Client: The target is an anti-sigma factor antagonist from Eubacteriales: MEHVISEYSKDTLTLRVRGEIDHHSAKEVREQADRAICLYRAKEVCLDLSKVEFMDSSGLGLILGRHAKAAELGGRLTVLNPSARVERILTLAGTERLIPIRREKGGEKPKAAKHISQKGRL

The starting minibinder is: SDEDEDEEIRFRIRLLRDMAREVFELWREVESSGGDEDLKRDFVSLVEEFDELAKVFIRAIRAALRR

Computed backbone of the complex, before any changes:
């Protein structure tokens, strides 16, 4: 089963990640993403995280590594449709200047269970 | 404000700590496997990714501290 589905068109490579990005899946995601990036050498690499609900710090490192890989090959990486949690991590990490974040229509369906703001319910 | 900057710095440090913990845990897997080459390769990749994160955070922390 592939963790990354790649679509290439008009010098844009879209990598759709499926499932969680954690220490168990990070190896597979890295290998499959790098294979596609090296194969197509697209000027635009779009990492679609719309189906990623959960990501740890390994996932952040993976994104930075793929940015570096794309840059080595003359391209650039953009993140598509991250969850609010993933986007917050990217923003607080200060990576938005290096790795633009883009959202498409319909990518903001009701987010399951990422509410952390129950502190005011005392 | 100073409280907002402190919170951002604290959050970045926490992310670095969490990733360093994952680097450490992966090394433990390498050890327990008797030095599996696939795990060693994964470990090197994770360390390289940690280095990229640390570089980004150092720049952000400097800006927050106005240096």

Consultant: Every structure and outcome here comes from computational prediction, and none from a binding experiment.

Client: Should the binder swap R to K at position 12 go into the affinity-maturation round?

Consultant: It is optional; predicted binding seems unaffected. The starting design has no reliable placement on the target. In this candidate, K12 on the first helix hydrogen-bonds to the backbone of target L92 and rests against A93, but that brings no clear gain. The start remains the running best.

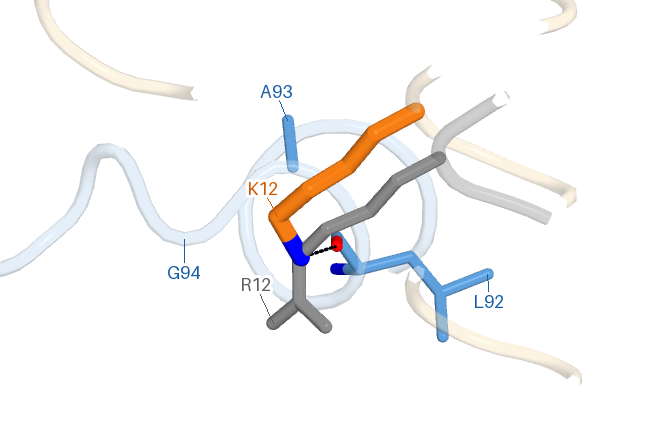
R to K at position 12 beside target L92, A93 and G94, with the old side chain gray, the new one orange and the target blue. Throughout, dashed lines are the polar contacts of just the one model drawn; the text goes by what most predictions agree on, which may be fewer bonds.

Client: Would L to F at position 15, with F to H at 57, improve our hit?

Consultant: No, it is a predicted setback. The first helix gains an aromatic ring and the second gets a more polar one. Neither design docks convincingly, so contacts cannot explain the drop.

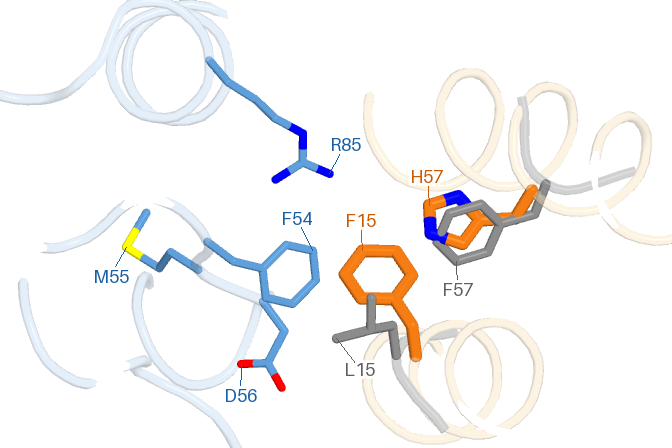
The swaps at 15 and 57 near target F54, M55, D56 and R85, with the old binder laid onto the new pose.

Client: Does L to Q at position 53, with F to Y at 57, improve binding?

Consultant: No, predicted binding worsens. Both swaps add polarity to the second helix, which may be costly if these positions need burying, but the placement is still too uncertain to tell.

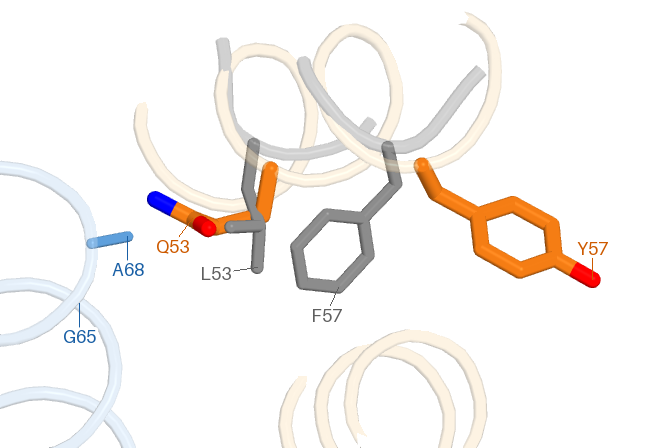
The swaps at 53 and 57 near target G65 and A68, with the old binder laid onto the new pose.

Client: Say whether E to D at position 49, with I to L at 58, hurts or helps.

Consultant: It hurts, by prediction. Both are conservative swaps on the second helix, and without a trustworthy complex I cannot blame either.

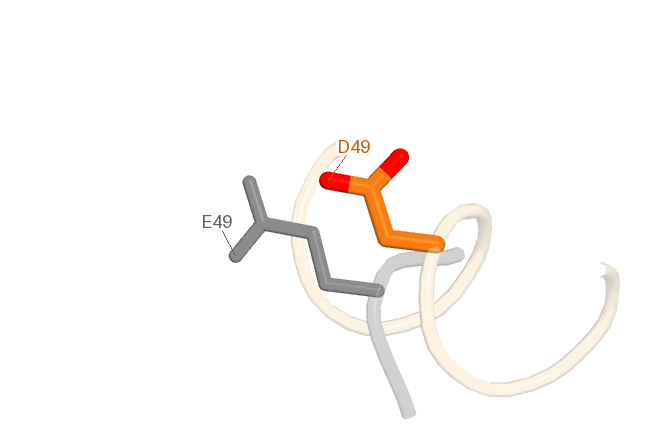
E to D at position 49, with the old binder laid onto the new pose and no target residue close enough to draw.

Client: With F to Y at position 11 and E to R at 22, is binding tighter or looser?

Consultant: Looser, the prediction says. The first helix gains a hydroxyl and has a charge reversed, but no dependable contacts emerge to show which matters.

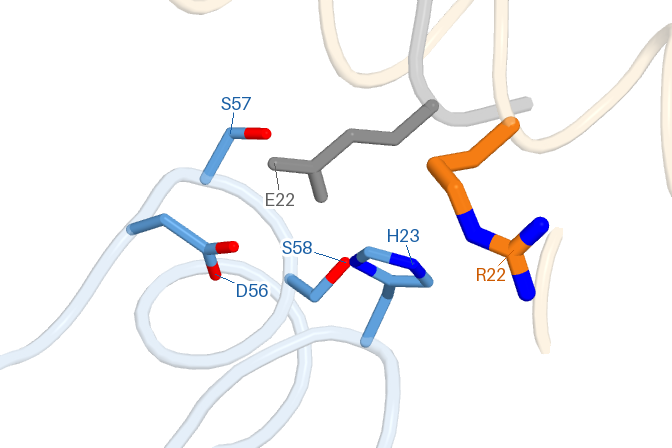
E to R at position 22 near target H23, D56, S57 and S58.

Client: Should D to E at position 38, with D to M at 42, go into the maturation round?

Consultant: No; the pair seems to undermine predicted binding. On the second helix, one acid lengthens and another becomes hydrophobic. The docking remains unresolved, and so does the cause.

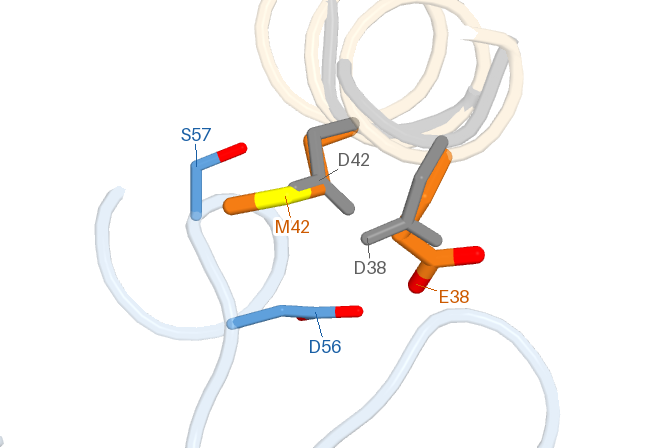
The swaps at 38 and 42 near target D56 and S57, with the old binder laid onto the new pose.

Client: Would L to V at position 53 improve our hit?

Consultant: No, it is a lateral change in the prediction. The smaller, branched side chain leaves the binder without a settled position, so the start is still the running best.

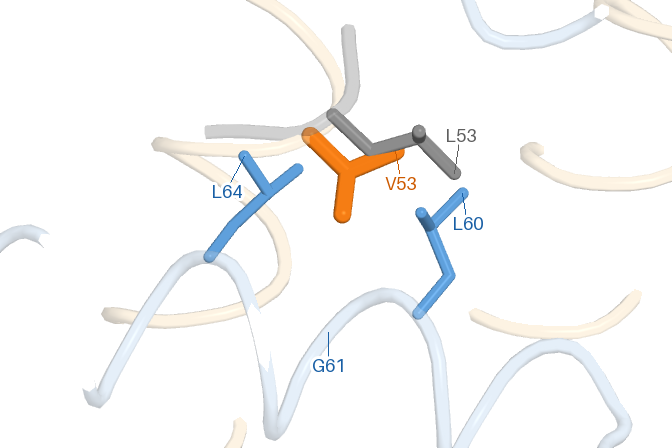
L to V at position 53 near target L60, G61 and L64.

Client: Does L to M at position 53, with V to F at 56, improve binding?

Consultant: Yes, predicted binding improves, and the binder now takes a defined position. Its M53 lies against target L60 and L64, while its F56 nestles among target L64, G94, T95 and L98. Flexible methionine and a broad ring plausibly fill this largely hydrophobic patch better than leucine and valine, though I cannot divide the credit. Both enter the running best.

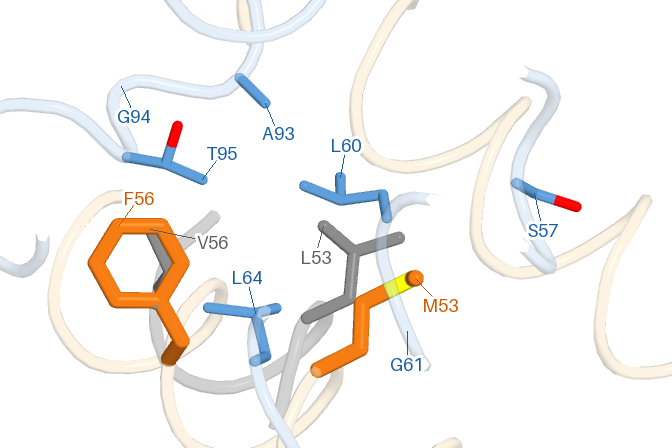
The swaps at 53 and 56 with target S57, L60, G61, L64, A93, G94 and T95.

Client: Say whether E to D at position 49, on its own, hurts or helps.

Consultant: It helps predicted binding. Either acid forms salt bridges with target R30 and R66 and touches G61; aspartate gives up a contact with target L62. Elsewhere, binder M19 meets target S57, binder E52 meets target L64, and binder R12 is no longer near the similarly charged target R97. The shorter acid may let the helices seat better. It failed alongside the swap at 58 in a poorly docked design, but now joins the running best.

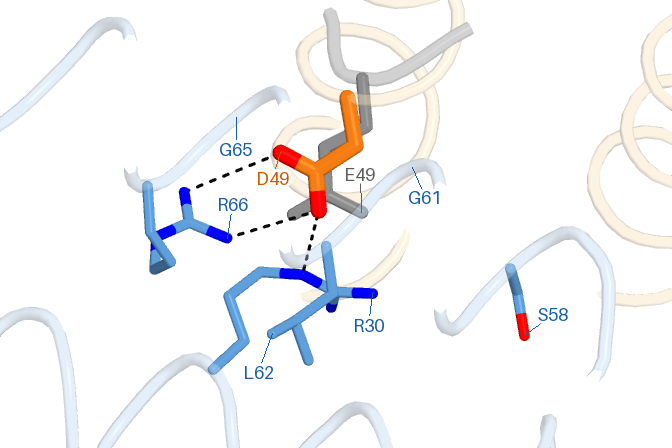
E to D at position 49 with target R30, S58, G61, L62, G65 and R66.

Client: Does the candidate with D to Y at position 42 bind more tightly or more loosely?

Consultant: Neither; it is expected to bind about as well. Tyrosine keeps the contact with target K27 and adds R30, which binder S45 stops touching. Binder D38 gains a salt bridge to target K27 but nears the acidic E31, and binder R12 is back beside target R97. Gains and losses may cancel, and the running best stands.

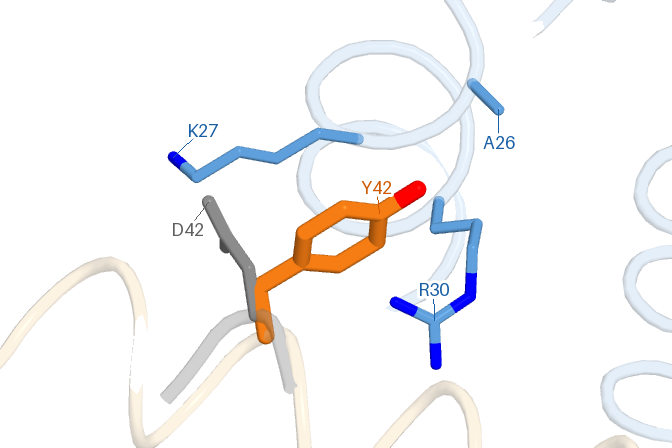
D to Y at position 42 with target A26, K27 and R30.

Client: Should M to H at position 19, with E to M at 22, go into the maturation round?

Consultant: No; modelled binding weakens. Binder M19 covers target S57, S58 and G61, with a backbone hydrogen bond to S57, whereas histidine only grazes them. At 22, methionine touches target H23, D56 and S58 and removes an acid from beside D56, but loses glutamate's hydrogen bond to S58. Either loss could be responsible.

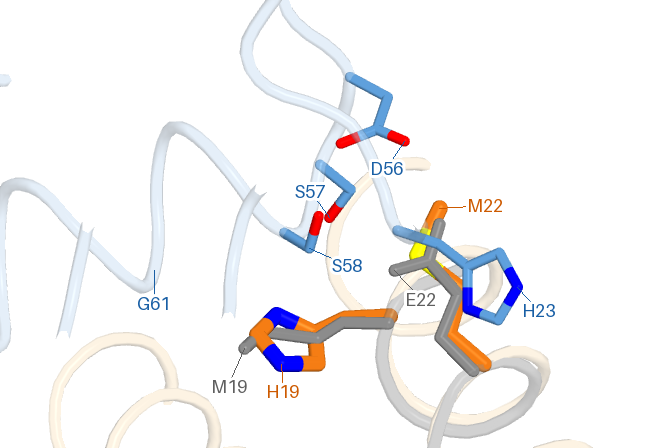
The swaps at 19 and 22 with target H23, D56, S57, S58 and G61.

Client: Would D to E at position 42, with E to D at 52, improve our hit?

Consultant: No, it is a large predicted setback. Either acid at 42 touches target K27. Binder E52, however, stretches along target L64, G65 and A68, while aspartate just brushes A68. That makes 52 the likelier culprit: glutamate's extra carbon seems to provide useful packing.

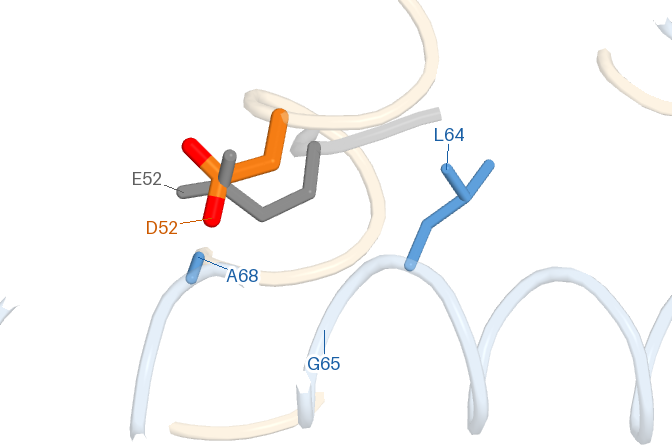
E to D at position 52 with target L64, G65 and A68.

Client: Does D to S at position 2, with D to E at 49, improve binding?

Consultant: No, predicted binding gets worse. Position 2 makes no lasting contact either way. Glutamate at 49 keeps both arginine salt bridges and regains target L62, but binder M19 loses its hydrogen bond to target S57 and its contact with S58. This fits the earlier suggestion that the shorter acid seats the binder better.

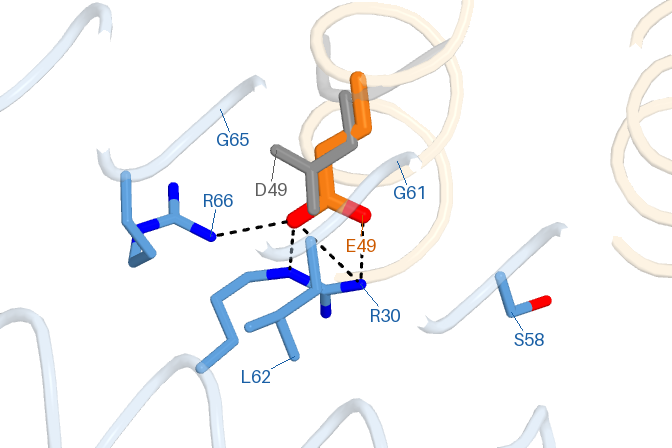
D to E at position 49 with target R30, S58, G61, L62, G65 and R66.

Client: Say whether S to G at position 45, with A to E at 63, hurts or helps.

Consultant: It helps, according to the prediction. Serine rests against target R30, glycine hardly reaches it, and neither residue at 63 holds a contact. Meanwhile binder D49 picks up target L62, and binder M53 picks up target G61. Removing the serine side chain may permit a closer approach, but neither swap is tested alone. Both pass into the running best.

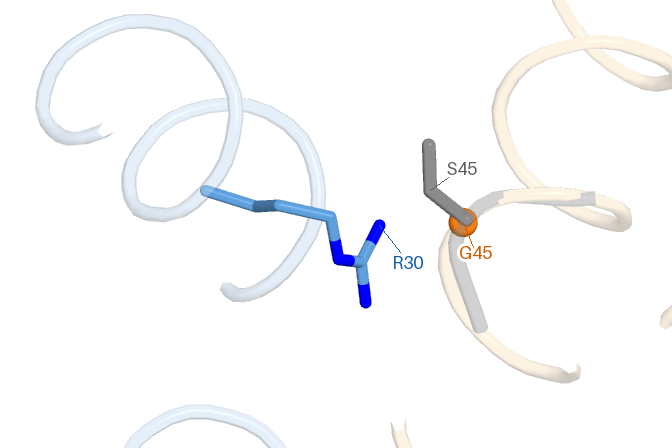
S to G at position 45 beside target R30.

Client: With D to N at position 42 and A to L at 60, is binding tighter or looser?

Consultant: Tighter, as modelled. Asparagine still touches target K27, and a hydrogen bond to R30 replaces the salt bridge that aspartate makes in the running best. At binder position 60, leucine reaches target G94 and R97, which alanine does not. Binder E63 now forms a salt bridge with target R97 and binder R12 touches target A93, though binder M53 leaves target G61. The wider footprint may explain the gain, and both swaps are kept.

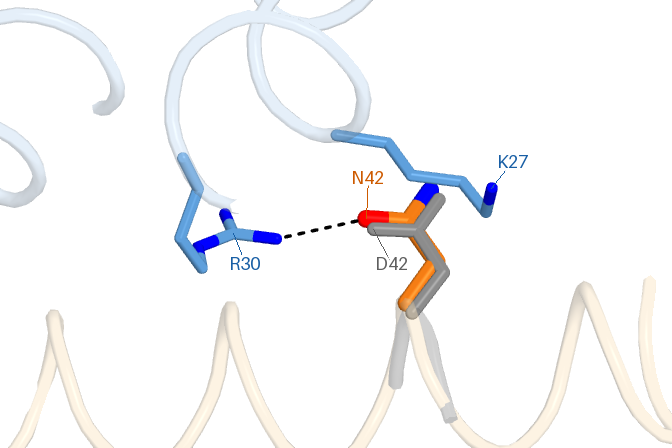
D to N at position 42 with target K27 and R30.

Client: Should N to W at position 42 go into the maturation round?

Consultant: No; it seems to undermine predicted binding. Tryptophan keeps the contact with target K27 but loses the hydrogen bond to R30. Tyrosine was tolerated earlier and did touch R30, so losing that partner may matter more than bulk alone.

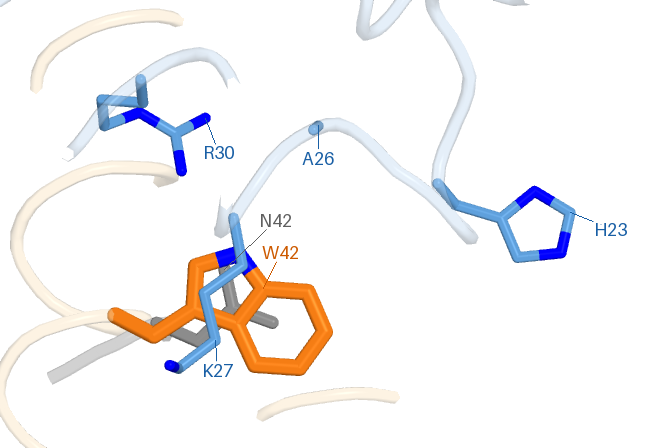
N to W at position 42 with target H23, A26, K27 and R30.

Client: Would E to I at position 22, with F to Y at 56, improve our hit?

Consultant: No, it is a major predicted setback, and the binder no longer docks reliably. Isoleucine cannot make glutamate's hydrogen bonds to target H23 and S58. Tyrosine would bring a hydroxyl to where binder F56 sits between target L64 and L98, perhaps with nothing to bond to. Either swap could do the damage.

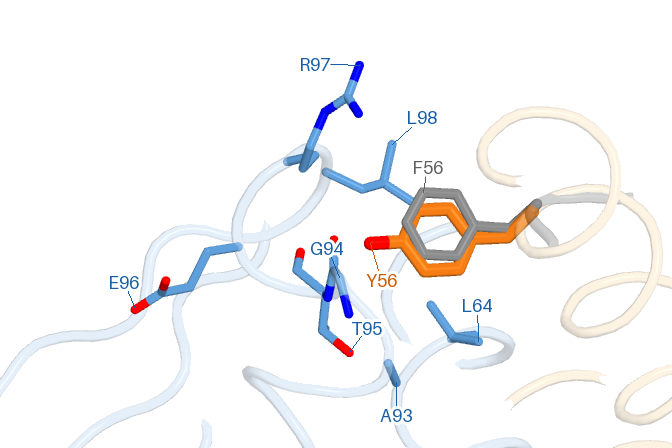
F to Y at position 56 with target L64, A93, G94, T95, E96, R97 and L98, the variant laid onto the earlier design's pose.

Client: Does D to S at position 2, with M to L at 19, improve binding?

Consultant: No, it is roughly neutral in the prediction. Position 2 again has no consistent partner. Leucine at 19 still covers target S57 and S58, though it loses G61 and the backbone hydrogen bond, and binder D49 slips off target L62. Hydrophobic cover may matter more here than that bond. The running best is unchanged.

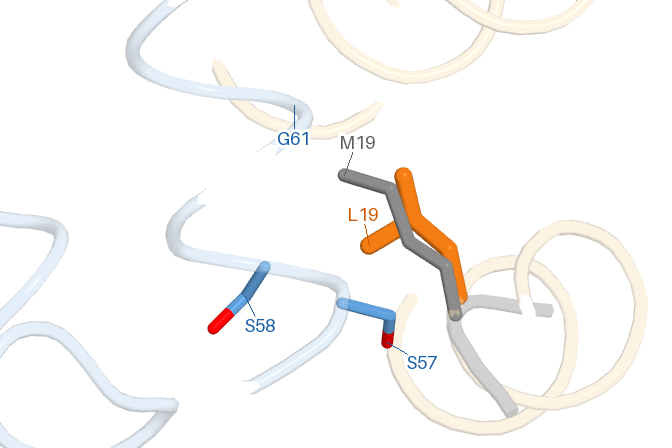
M to L at position 19 with target S57, S58 and G61.

Client: Which design is best overall?

Consultant: The one carrying N42, G45, D49, M53, F56, L60 and E63. It is predicted to bind far better than the start, with a confidently modelled interface: SDEDEDEEIRFRIRLLRDMAREVFELWREVESSGGDEDLKRNFVGLVEDFDEMAKFFIRLIREALRR

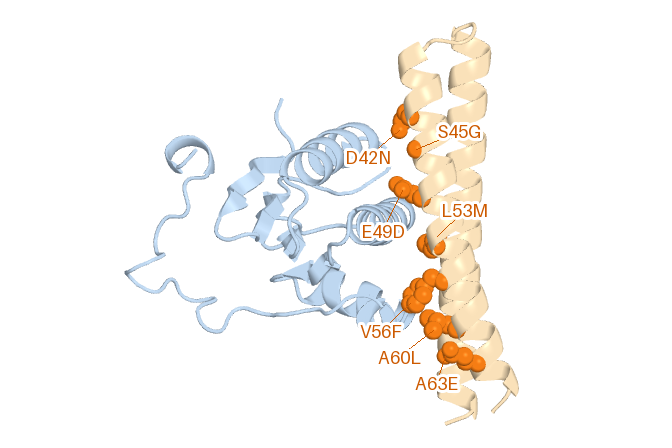
The final complex, with the target pale blue, the binder pale orange and the side chains that differ from the start as orange spheres.

Client: What does this target want from a binder?

Consultant: The predictions favor a hydrophobic center on the binder's second helix: methionine at 53 and phenylalanine at 56 around target L64, with leucine at 60 reaching target G94 and R97. Binder F11 and F57 add cover around target A93. On the first helix, methionine or leucine suits position 19, over target S57 and S58.

Around that center, they favor polar side chains of the right length: aspartate at 49 for target R30 and R66, asparagine at 42 for R30, and glutamate at 22 for H23 and S58, at 52 along L64 to A68, and at 63 for R97. Glycine at 45 may make room near target R30.

They disfavor lengthening the acid at 49 and placing tryptophan at 42. Shortening 52, putting histidine at 19, making 22 hydrophobic and adding a hydroxyl at 56 also look best avoided, though each appears only in paired swaps.